The starting design was an 87-residue minibinder modelled against HycI, a hydrogenase maturation peptidase from Euryarchaeota.

Target sequence: MQALEIFLKEILKKKLAVLGVGSELRGDDGVGPYLSEKLSSFNSESFLSINGDLVPENFTRDLRKFQPDNIIIVDAAFMGKSAGDIEIVRINELTGISFSSHSMPLSVLGKYLSQEIGANIYILGIQPINIDFGSEISLEVREAANKIFEMIKERIV

Starting binder sequence: SLRRLRLANKKLAEQLKDRAKMPIPNMDLTVVGVQVIGEEAIALGNPAAIRVLIEVADIAMKKGNPEQRRKAEELKRKHEAFLRSMQ

Backbone model:
Amino acid sequence: MQALEIFLKEILKKKLAVLGVGSELRGDDGVGPYLSEKLSSFNSESFLSINGDLVPENFTRDLRKFQPDNIIIVDAAFMGKSAGDIEIVRINELTGISFSSHSMPLSVLGKYLSQEIGANIYILGIQPINIDFGSEISLEVREAANKIFEMIKERIV
Amino acid sequence: SLRRLRLANKKLAEQLKDRAKMPIPNMDLTVVGVQVIGEEAIALGNPAAIRVLIEVADIAMKKGNPEQRRKAEELKRKHEAFLRSMQ
Repeated sequence: MQALEIFLKEILKKKLAVLGVGSELRGDDGVGPYLSEKLSSFNSESFLSINGDLVPENFTRDLRKFQPDNIIIVDAAFMGKSAGDIEIVRINELTGISFSSHSMPLSVLGKYLSQEIGANIYILGIQPINIDFGSEISLEVREAANKIFEMIKERIV
Repeated sequence: SLRRLRLANKKLAEQLKDRAKMPIPNMDLTVVGVQVIGEEAIALGNPAAIRVLIEVADIAMKKGNPEQRRKAEELKRKHEAFLRSMQ
């Protein structure tokens, strides 16, 4: 948690885009959409949050227009940790992490966005419990997302 | 396990192929996918996935613009060399 706060403090000194990825229909796989929608209320000249759903690559034009220095992709990630645990990984260091529900791996998305936008790309993974169709986001995963929301809110507002 | 990783890697290659076959594919994303999923397949020693990615590169060579075709050609040669090294 302390490392996350330090990271967010530094990254928010420049233009930041948040791109939520996942399926709201599949339990904890909805955490990216959940967090990005909540953060979109803070959209400004220096901050942009987009719910990318299952087709995040469709927002390349919005991201290019915004010209972020940094992009954080938020998604549920099976990292062999406890539910709600948070990990930040630079896109070029992404190995061995299993992302929950995509037909396209985040390493592909990250490389693509890096080429198209020229921003530094980070993955913010949240450890899920359940990604079954029809499930709701678990308490642990929702609380993790809410903590991230508050950390960003405190540094933007 | 390595077997699970190879199966997942091949599934991603198959999914990339499905995306490339759509009527209006994102061919830049497709070419990046061949590269990235291919790098993982090589690291995993996964020729089954590489064979699928060669098919995807062929689709990109048929449908892509000149730059996309050039990149796909380069990736195909790299992947074919990998398959030869596995013989």

The binder met the target with two helices and the loop between them. On helix 1, Leu12 rested on target Pro105 and Gln15 on target Ser103, while Arg19 formed a salt bridge with target Glu57 and a hydrogen bond to Ser103. Loop residue Asn26 hydrogen-bonded to target Tyr112. On helix 2, Leu29, Val32, Val36 and Ile37 covered a target surface formed by Glu57, Met104, Ser107, Val108, Lys111 and Tyr112. Binder Asp28 lay near the similarly charged target Glu116.

All structures and effects on binding described here were computed, not measured. Each design was built on the best one so far, called the reference, and compared with it.

## Design 1: V32K

Val32, on binder helix 2, lay against target Lys111 and Tyr112. Introduced into the starting design, V32K loosened predicted binding. The model could not place this binder reliably, so the new contacts were unknown, but a positive charge beside Lys111 was plausibly a poor replacement for a nonpolar contact. Val32 was retained.

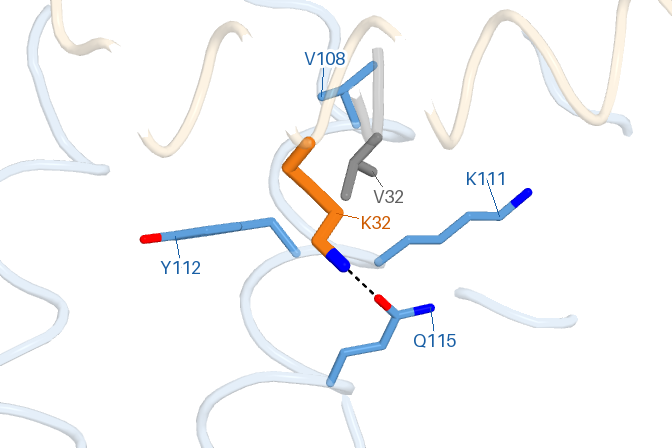
V32K, with the old side chain in gray, the new one in orange, and target Val108, Lys111, Tyr112 and Gln115 in blue. Here and below, any dashes link polar atoms that lie close in one sampled model; a bond that most other predictions lack is treated as absent in the text.

## Design 2: M22R and V32F

Met22, in the binder loop, had no consistent target partner, while Val32 touched target Lys111 and Tyr112. With M22R and V32F made together, binding was expected to be far better, and this design became the reference.

Phe32 kept the valine's partners and reached target Gln115, whereas Arg22 only grazed target Val55 and Glu57. The binder also shifted: its Gln15 met Pro105, its Arg19 hydrogen-bonded to the Leu54 backbone, and its Asn26 traded the bond to Tyr112 for one to the Glu57 backbone. Binder Asp28 moved away from Glu116, and binder Val36 left Val108. The ring's broader packing probably helped, but the gain could not be divided between the substitutions.

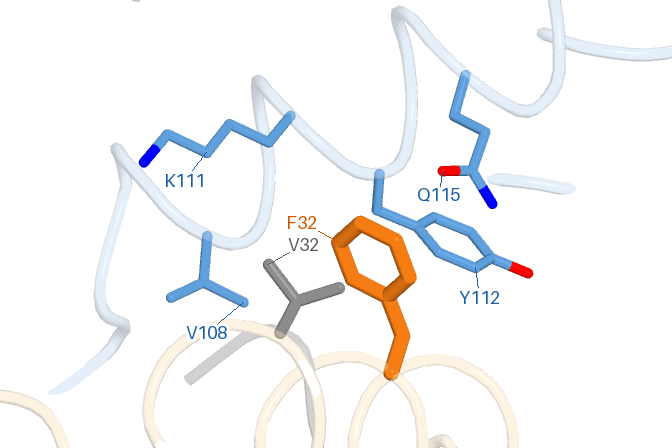
V32F beside target Val108, Lys111, Tyr112 and Gln115.

## Design 3: L12M and D18E

Both substitutions fell on binder helix 1, where Leu12 touched target Pro105 and Asp18 had no lasting contact. Together, L12M and D18E made for a far worse predicted binder and were dropped. No dependable binding arrangement emerged, so contacts could not explain the loss or assign it to either substitution.

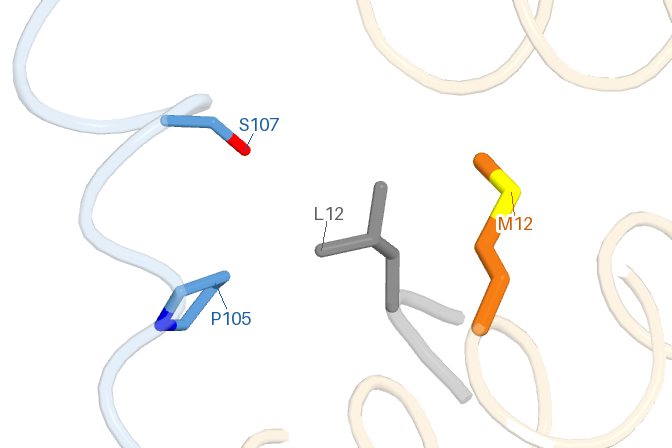
L12M, overlaid on the reference pose, near target Pro105 and Ser107.

## Design 4: N26Q

Binder loop residue Asn26 lay against target Glu57 and hydrogen-bonded to its backbone and to target Thr60. Per the model, binding after N26Q fell sharply relative to the reference. Gln26 still touched Glu57 but lost the hydrogen bonds, while binder Val36 regained target Val108. The extra methylene probably carried the amide out of register with its partners. Asn26 stayed.

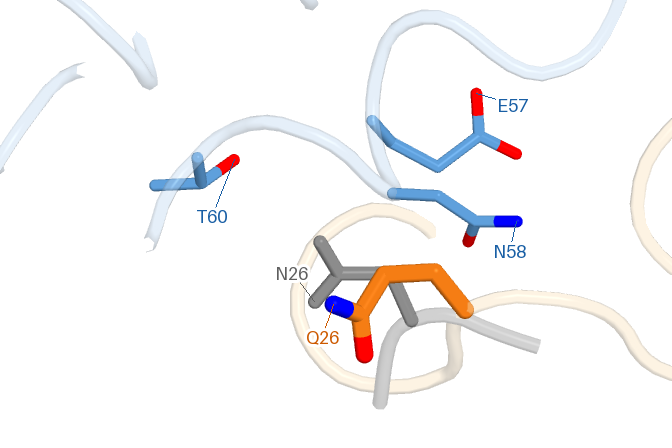
N26Q beside target Glu57, Asn58 and Thr60.

## Design 5: F32L

Phe32, on binder helix 2, covered target Lys111, Tyr112 and Gln115. Built into the reference, F32L weakened modelled binding and was not kept. Leucine reached the same residues, but binder Asn26 exchanged its bonds to Glu57 and Thr60 for one to Tyr112. Binder Arg22 gained a bond to the Leu54 backbone, and binder Val36 met Lys111. A flat ring may have fitted this stretch of target helix better than a branched chain.

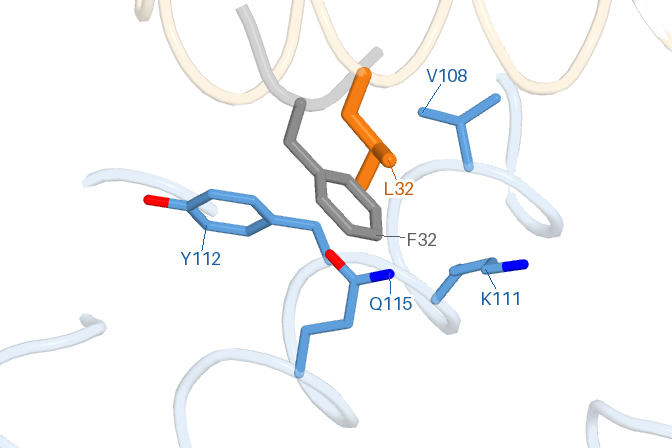
F32L among target Val108, Lys111, Tyr112 and Gln115.

## Design 6: N26F

This substitution replaced the binder loop amide that bonded to target Thr60 and the Glu57 backbone. With N26F, binding was predicted to be poorer, and the reference stood. Phe26 settled against target Glu57 and Tyr112, and binder Val36 touched Val108 again. The added packing apparently did not repay the lost hydrogen bonds.

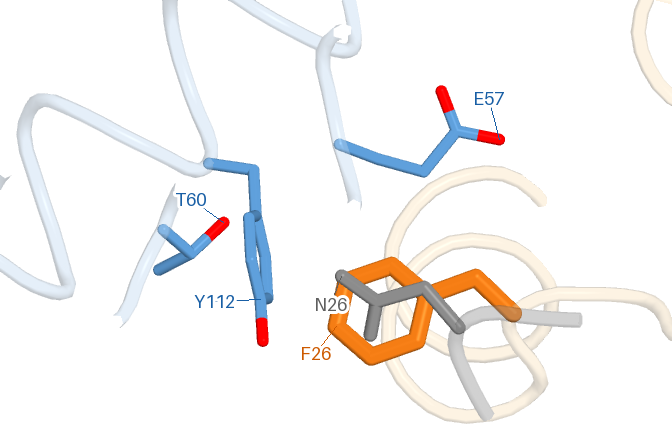
N26F beside target Glu57, Thr60 and Tyr112.

## Design 7: L29A

Leu29, on binder helix 2, nestled among target Glu57, Met104, Val108, Leu109 and Tyr112. L29A made for a much worse binder in the prediction and was discarded. Its position on the target was uncertain, but a lone methyl group would be expected to leave this largely hydrophobic patch unfilled.

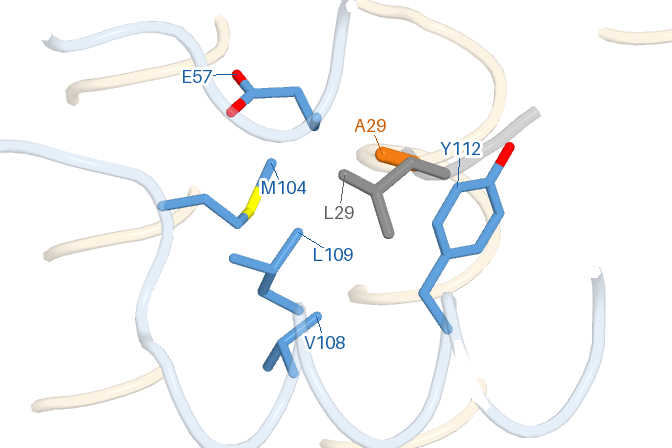
L29A facing target Glu57, Met104, Val108, Leu109 and Tyr112.

## Design 8: R19E

Arg19, on binder helix 1, formed a salt bridge with target Glu57, hydrogen-bonded to Ser103 and the Leu54 backbone, and leaned on Ser103 and Met104. After R19E, computed binding dropped far below the reference, which was retained. Glu19 kept the Ser103 bond and Met104 contact, and binder Leu16 reached Met104. However, the new carboxylate sat near Glu57, probably turning attraction into repulsion, and the Leu54 bond was gone.

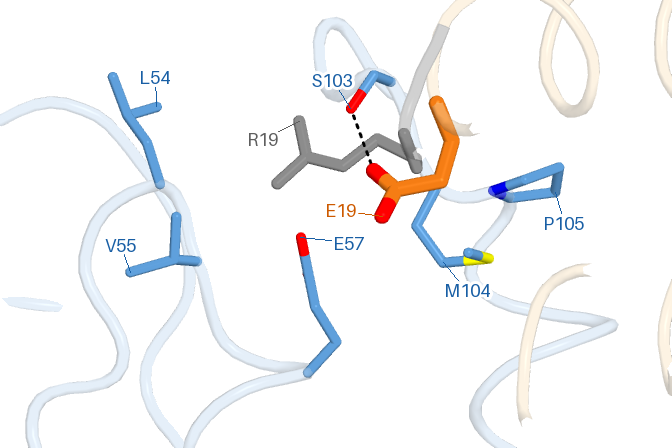
R19E amid target Leu54, Val55, Glu57, Ser103, Met104 and Pro105.

## Design 9: R19Y

The same binder arginine, spanning target Leu54, Glu57, Ser103 and Met104, was changed to tyrosine. Engineered into the reference, R19Y tightened predicted binding and was carried forward alongside M22R and V32F.

Tyr19 hydrogen-bonded to Glu57 and lay against Glu57 and Met104. Nearby, binder Gln15 bonded to the Ser103 backbone, and binder Leu16 met Met104 and Pro105. In exchange, binder Asn26 lost its bonds to Glu57 and Thr60, and binder Leu29 left Val108. Tyrosine seemed to seat helix 1 better while still offering Glu57 a polar partner.

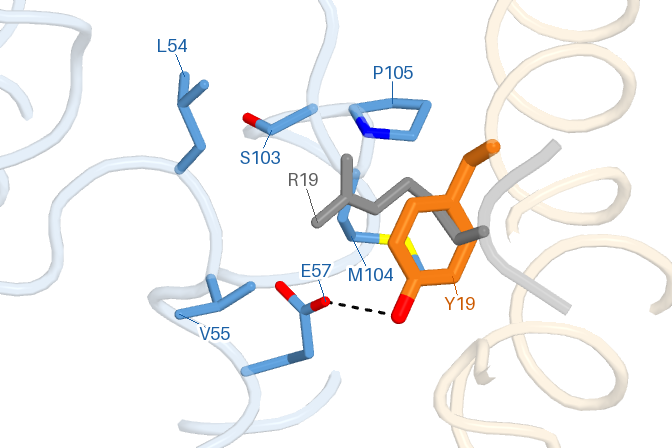
R19Y amid target Leu54, Val55, Glu57, Ser103, Met104 and Pro105.

## Design 10: L29G

In the new reference, binder Leu29 contacted target Glu57, Met104 and Tyr112. With L29G, binding was expected to be far poorer, so leucine stayed. Gly29 scarcely reached target Met104 and Val108, and the binder lost the Gln15 bond to Ser103 and the Leu16 contacts with Met104 and Pro105. As with alanine, missing hydrophobic bulk was the likely cause, perhaps compounded by glycine's tendency to destabilize helices.

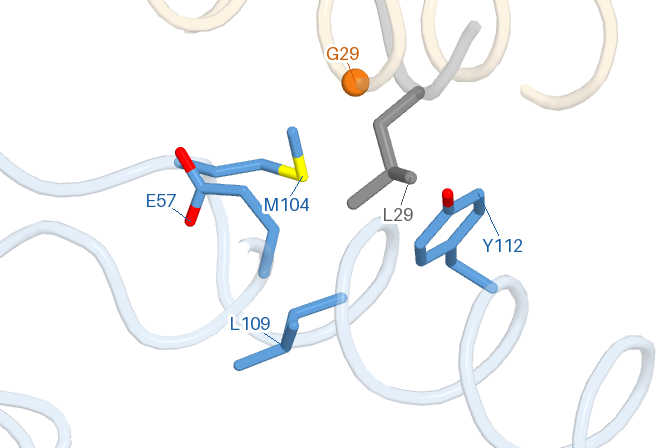
L29G facing target Glu57, Met104, Leu109 and Tyr112.

## Design 11: F32L

With Tyr19 now in place, binder Phe32 still rested on target Lys111, Tyr112 and Gln115. Here F32L made for a worse predicted binder and was set aside. Leu32 kept Lys111 and Tyr112 but missed Gln115, while binder Leu29 gained Leu109 and binder Asn26 left Glu57. A loss in both backgrounds suggested that the larger aromatic side chain itself mattered.

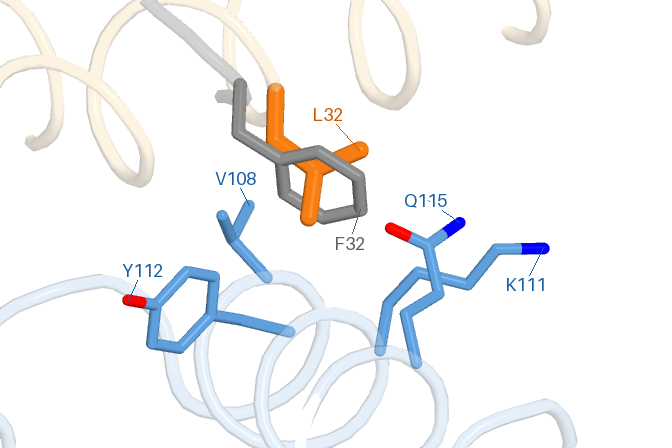
F32L beside target Val108, Lys111, Tyr112 and Gln115.

## Design 12: Y19F

Binder Tyr19 touched target Glu57 and Met104 and hydrogen-bonded to Glu57. Per the model, binding after Y19F moved downward, and tyrosine was kept. Phe19 preserved the packing but had no hydroxyl for the bond. Binder Leu16 also lost Pro105, although binder Asn26 recovered its bond to the Glu57 backbone. The hydroxyl therefore appeared to contribute beyond the ring alone.

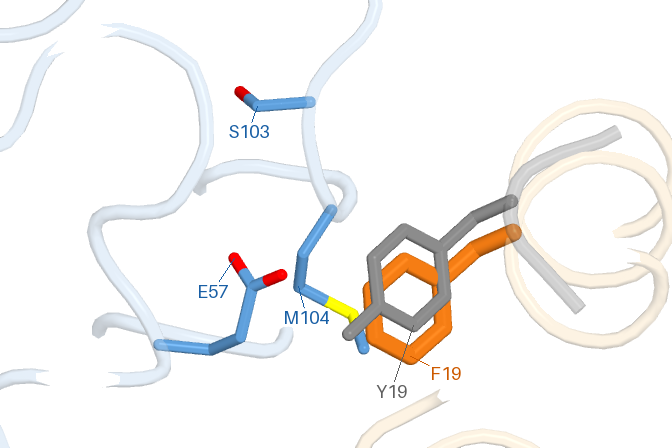
Y19F near target Glu57, Ser103 and Met104.

## Design 13: L12K and R22I

Leu12, on binder helix 1, now only brushed target Pro105 and Ser107, while loop residue Arg22 formed a salt bridge with target Glu57. Introduced together, L12K and R22I greatly loosened modelled binding, and neither was kept. Lys12 remained just as peripheral, and Ile22 merely skimmed target Ser103. The binder's Gln15 bond to Ser103 and its Leu16 packing also disappeared. Losing the salt bridge plausibly hurt, but the lysine's share could not be separated.

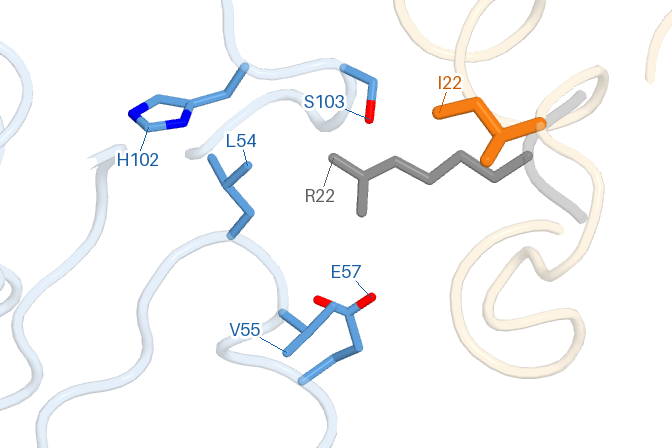
R22I near target Leu54, Val55, Glu57, His102 and Ser103.

## Design 14: N26D

Binder Asn26 now rested against target Glu57 without its earlier hydrogen bonds. With N26D, binding was predicted to be comparable, and the reference was unchanged. Asp26 made only glancing contact with Glu57. With no hydrogen bonds to the target left to lose, the position could apparently accept a similarly sized residue, even an acidic one.

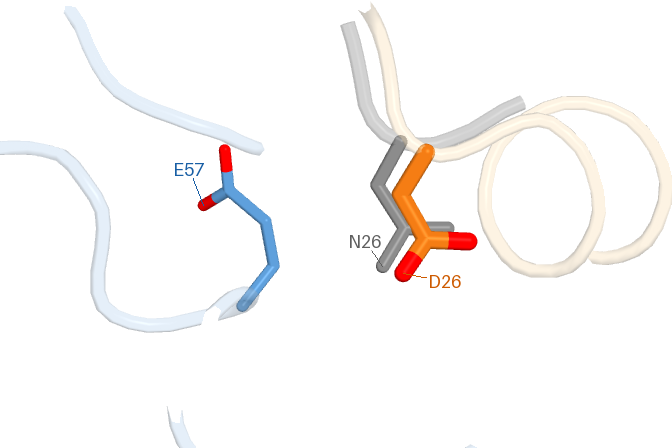
N26D beside target Glu57.

## Design 15: Y19K and L29F

Binder Tyr19 and Leu29 both touched target Glu57 and Met104, with the tyrosine bonding to Glu57 and the leucine also reaching Tyr112. Y19K with L29F made for a far worse binder in the model, and the pair was rejected.

Lys19 formed a salt bridge with Glu57, bonded to the Leu54 backbone and kept the packing, while Phe29 added target Val108 and Leu109. Binder Leu12, Asn26 and Phe32 gained contacts too, but the binder lost the Arg22 salt bridge, the Gln15 bond to Ser103 and the Leu16 contact with Pro105. Lysine may have competed with Arg22, or the bulkier ring may have unseated helix 1; the contacts did not settle the cause.

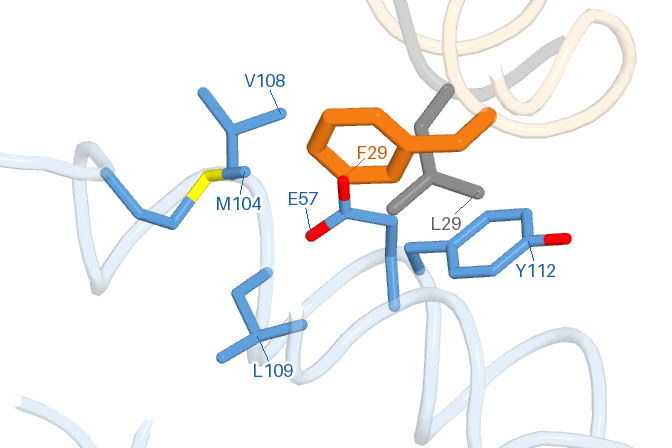
L29F facing target Glu57, Met104, Val108, Leu109 and Tyr112.

## Design 16: G33Q

Gly33, on binder helix 2, lay just within reach of target Val108. After G33Q, computed binding moved steeply downward, and glycine was retained. The model gave no trustworthy placement, but there was probably too little room between the helix and the target for a long polar side chain.

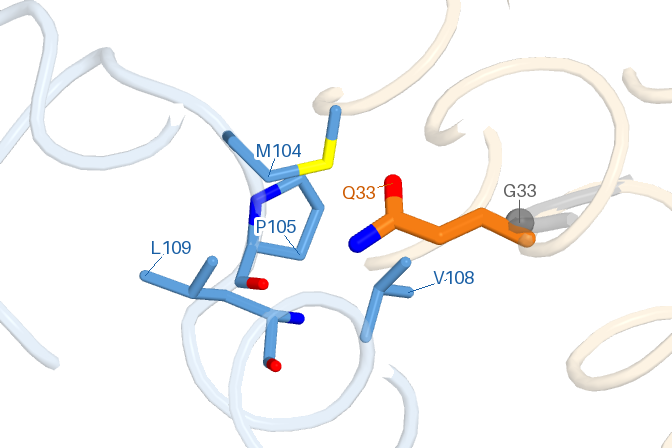
G33Q, overlaid on the reference pose, near target Met104, Pro105, Val108 and Leu109.

## The final design and what the target favored

Design 9 was the best overall. It carried R19Y, M22R and V32F, had a confidently modelled interface, and was predicted to bind far better than the start.

Final binder sequence: SLRRLRLANKKLAEQLKDYAKRPIPNMDLTVFGVQVIGEEAIALGNPAAIRVLIEVADIAMKKGNPEQRRKAEELKRKHEAFLRSMQ

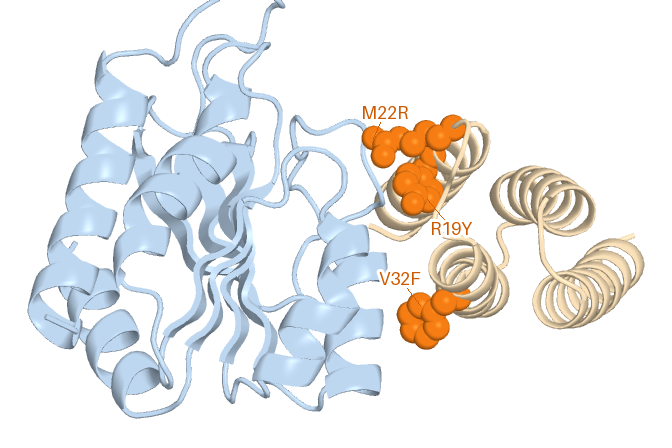
The final complex, with the target in pale blue, the binder in pale orange and side chains that differ from the start as orange spheres.

The predictions favored a binder that covered the target's nonpolar surface around Met104, Pro105, Val108 and Tyr112 while supplying polar partners to Glu57. On binder helix 1, that meant tyrosine at 19, with both ring and hydroxyl, supported by Gln15 at the Ser103 backbone and Leu16 on Met104 and Pro105. On helix 2, it meant leucine at 29, an aromatic ring at 32 and glycine at 33, with Ile37 resting on Val108. In the binder loop, Arg22 paired with Glu57, though its contribution was never isolated, and position 26 suited a short polar side chain.

The predictions disfavored an acid at binder position 19, lysine or leucine at 32, a shortened side chain at 29, glutamine at 33, and larger residues at 26, at least while asparagine made hydrogen bonds there. Substitutions at 12 and phenylalanine at 29 appeared only in paired designs that fared badly, so they warrant caution, but their individual effects remained unknown.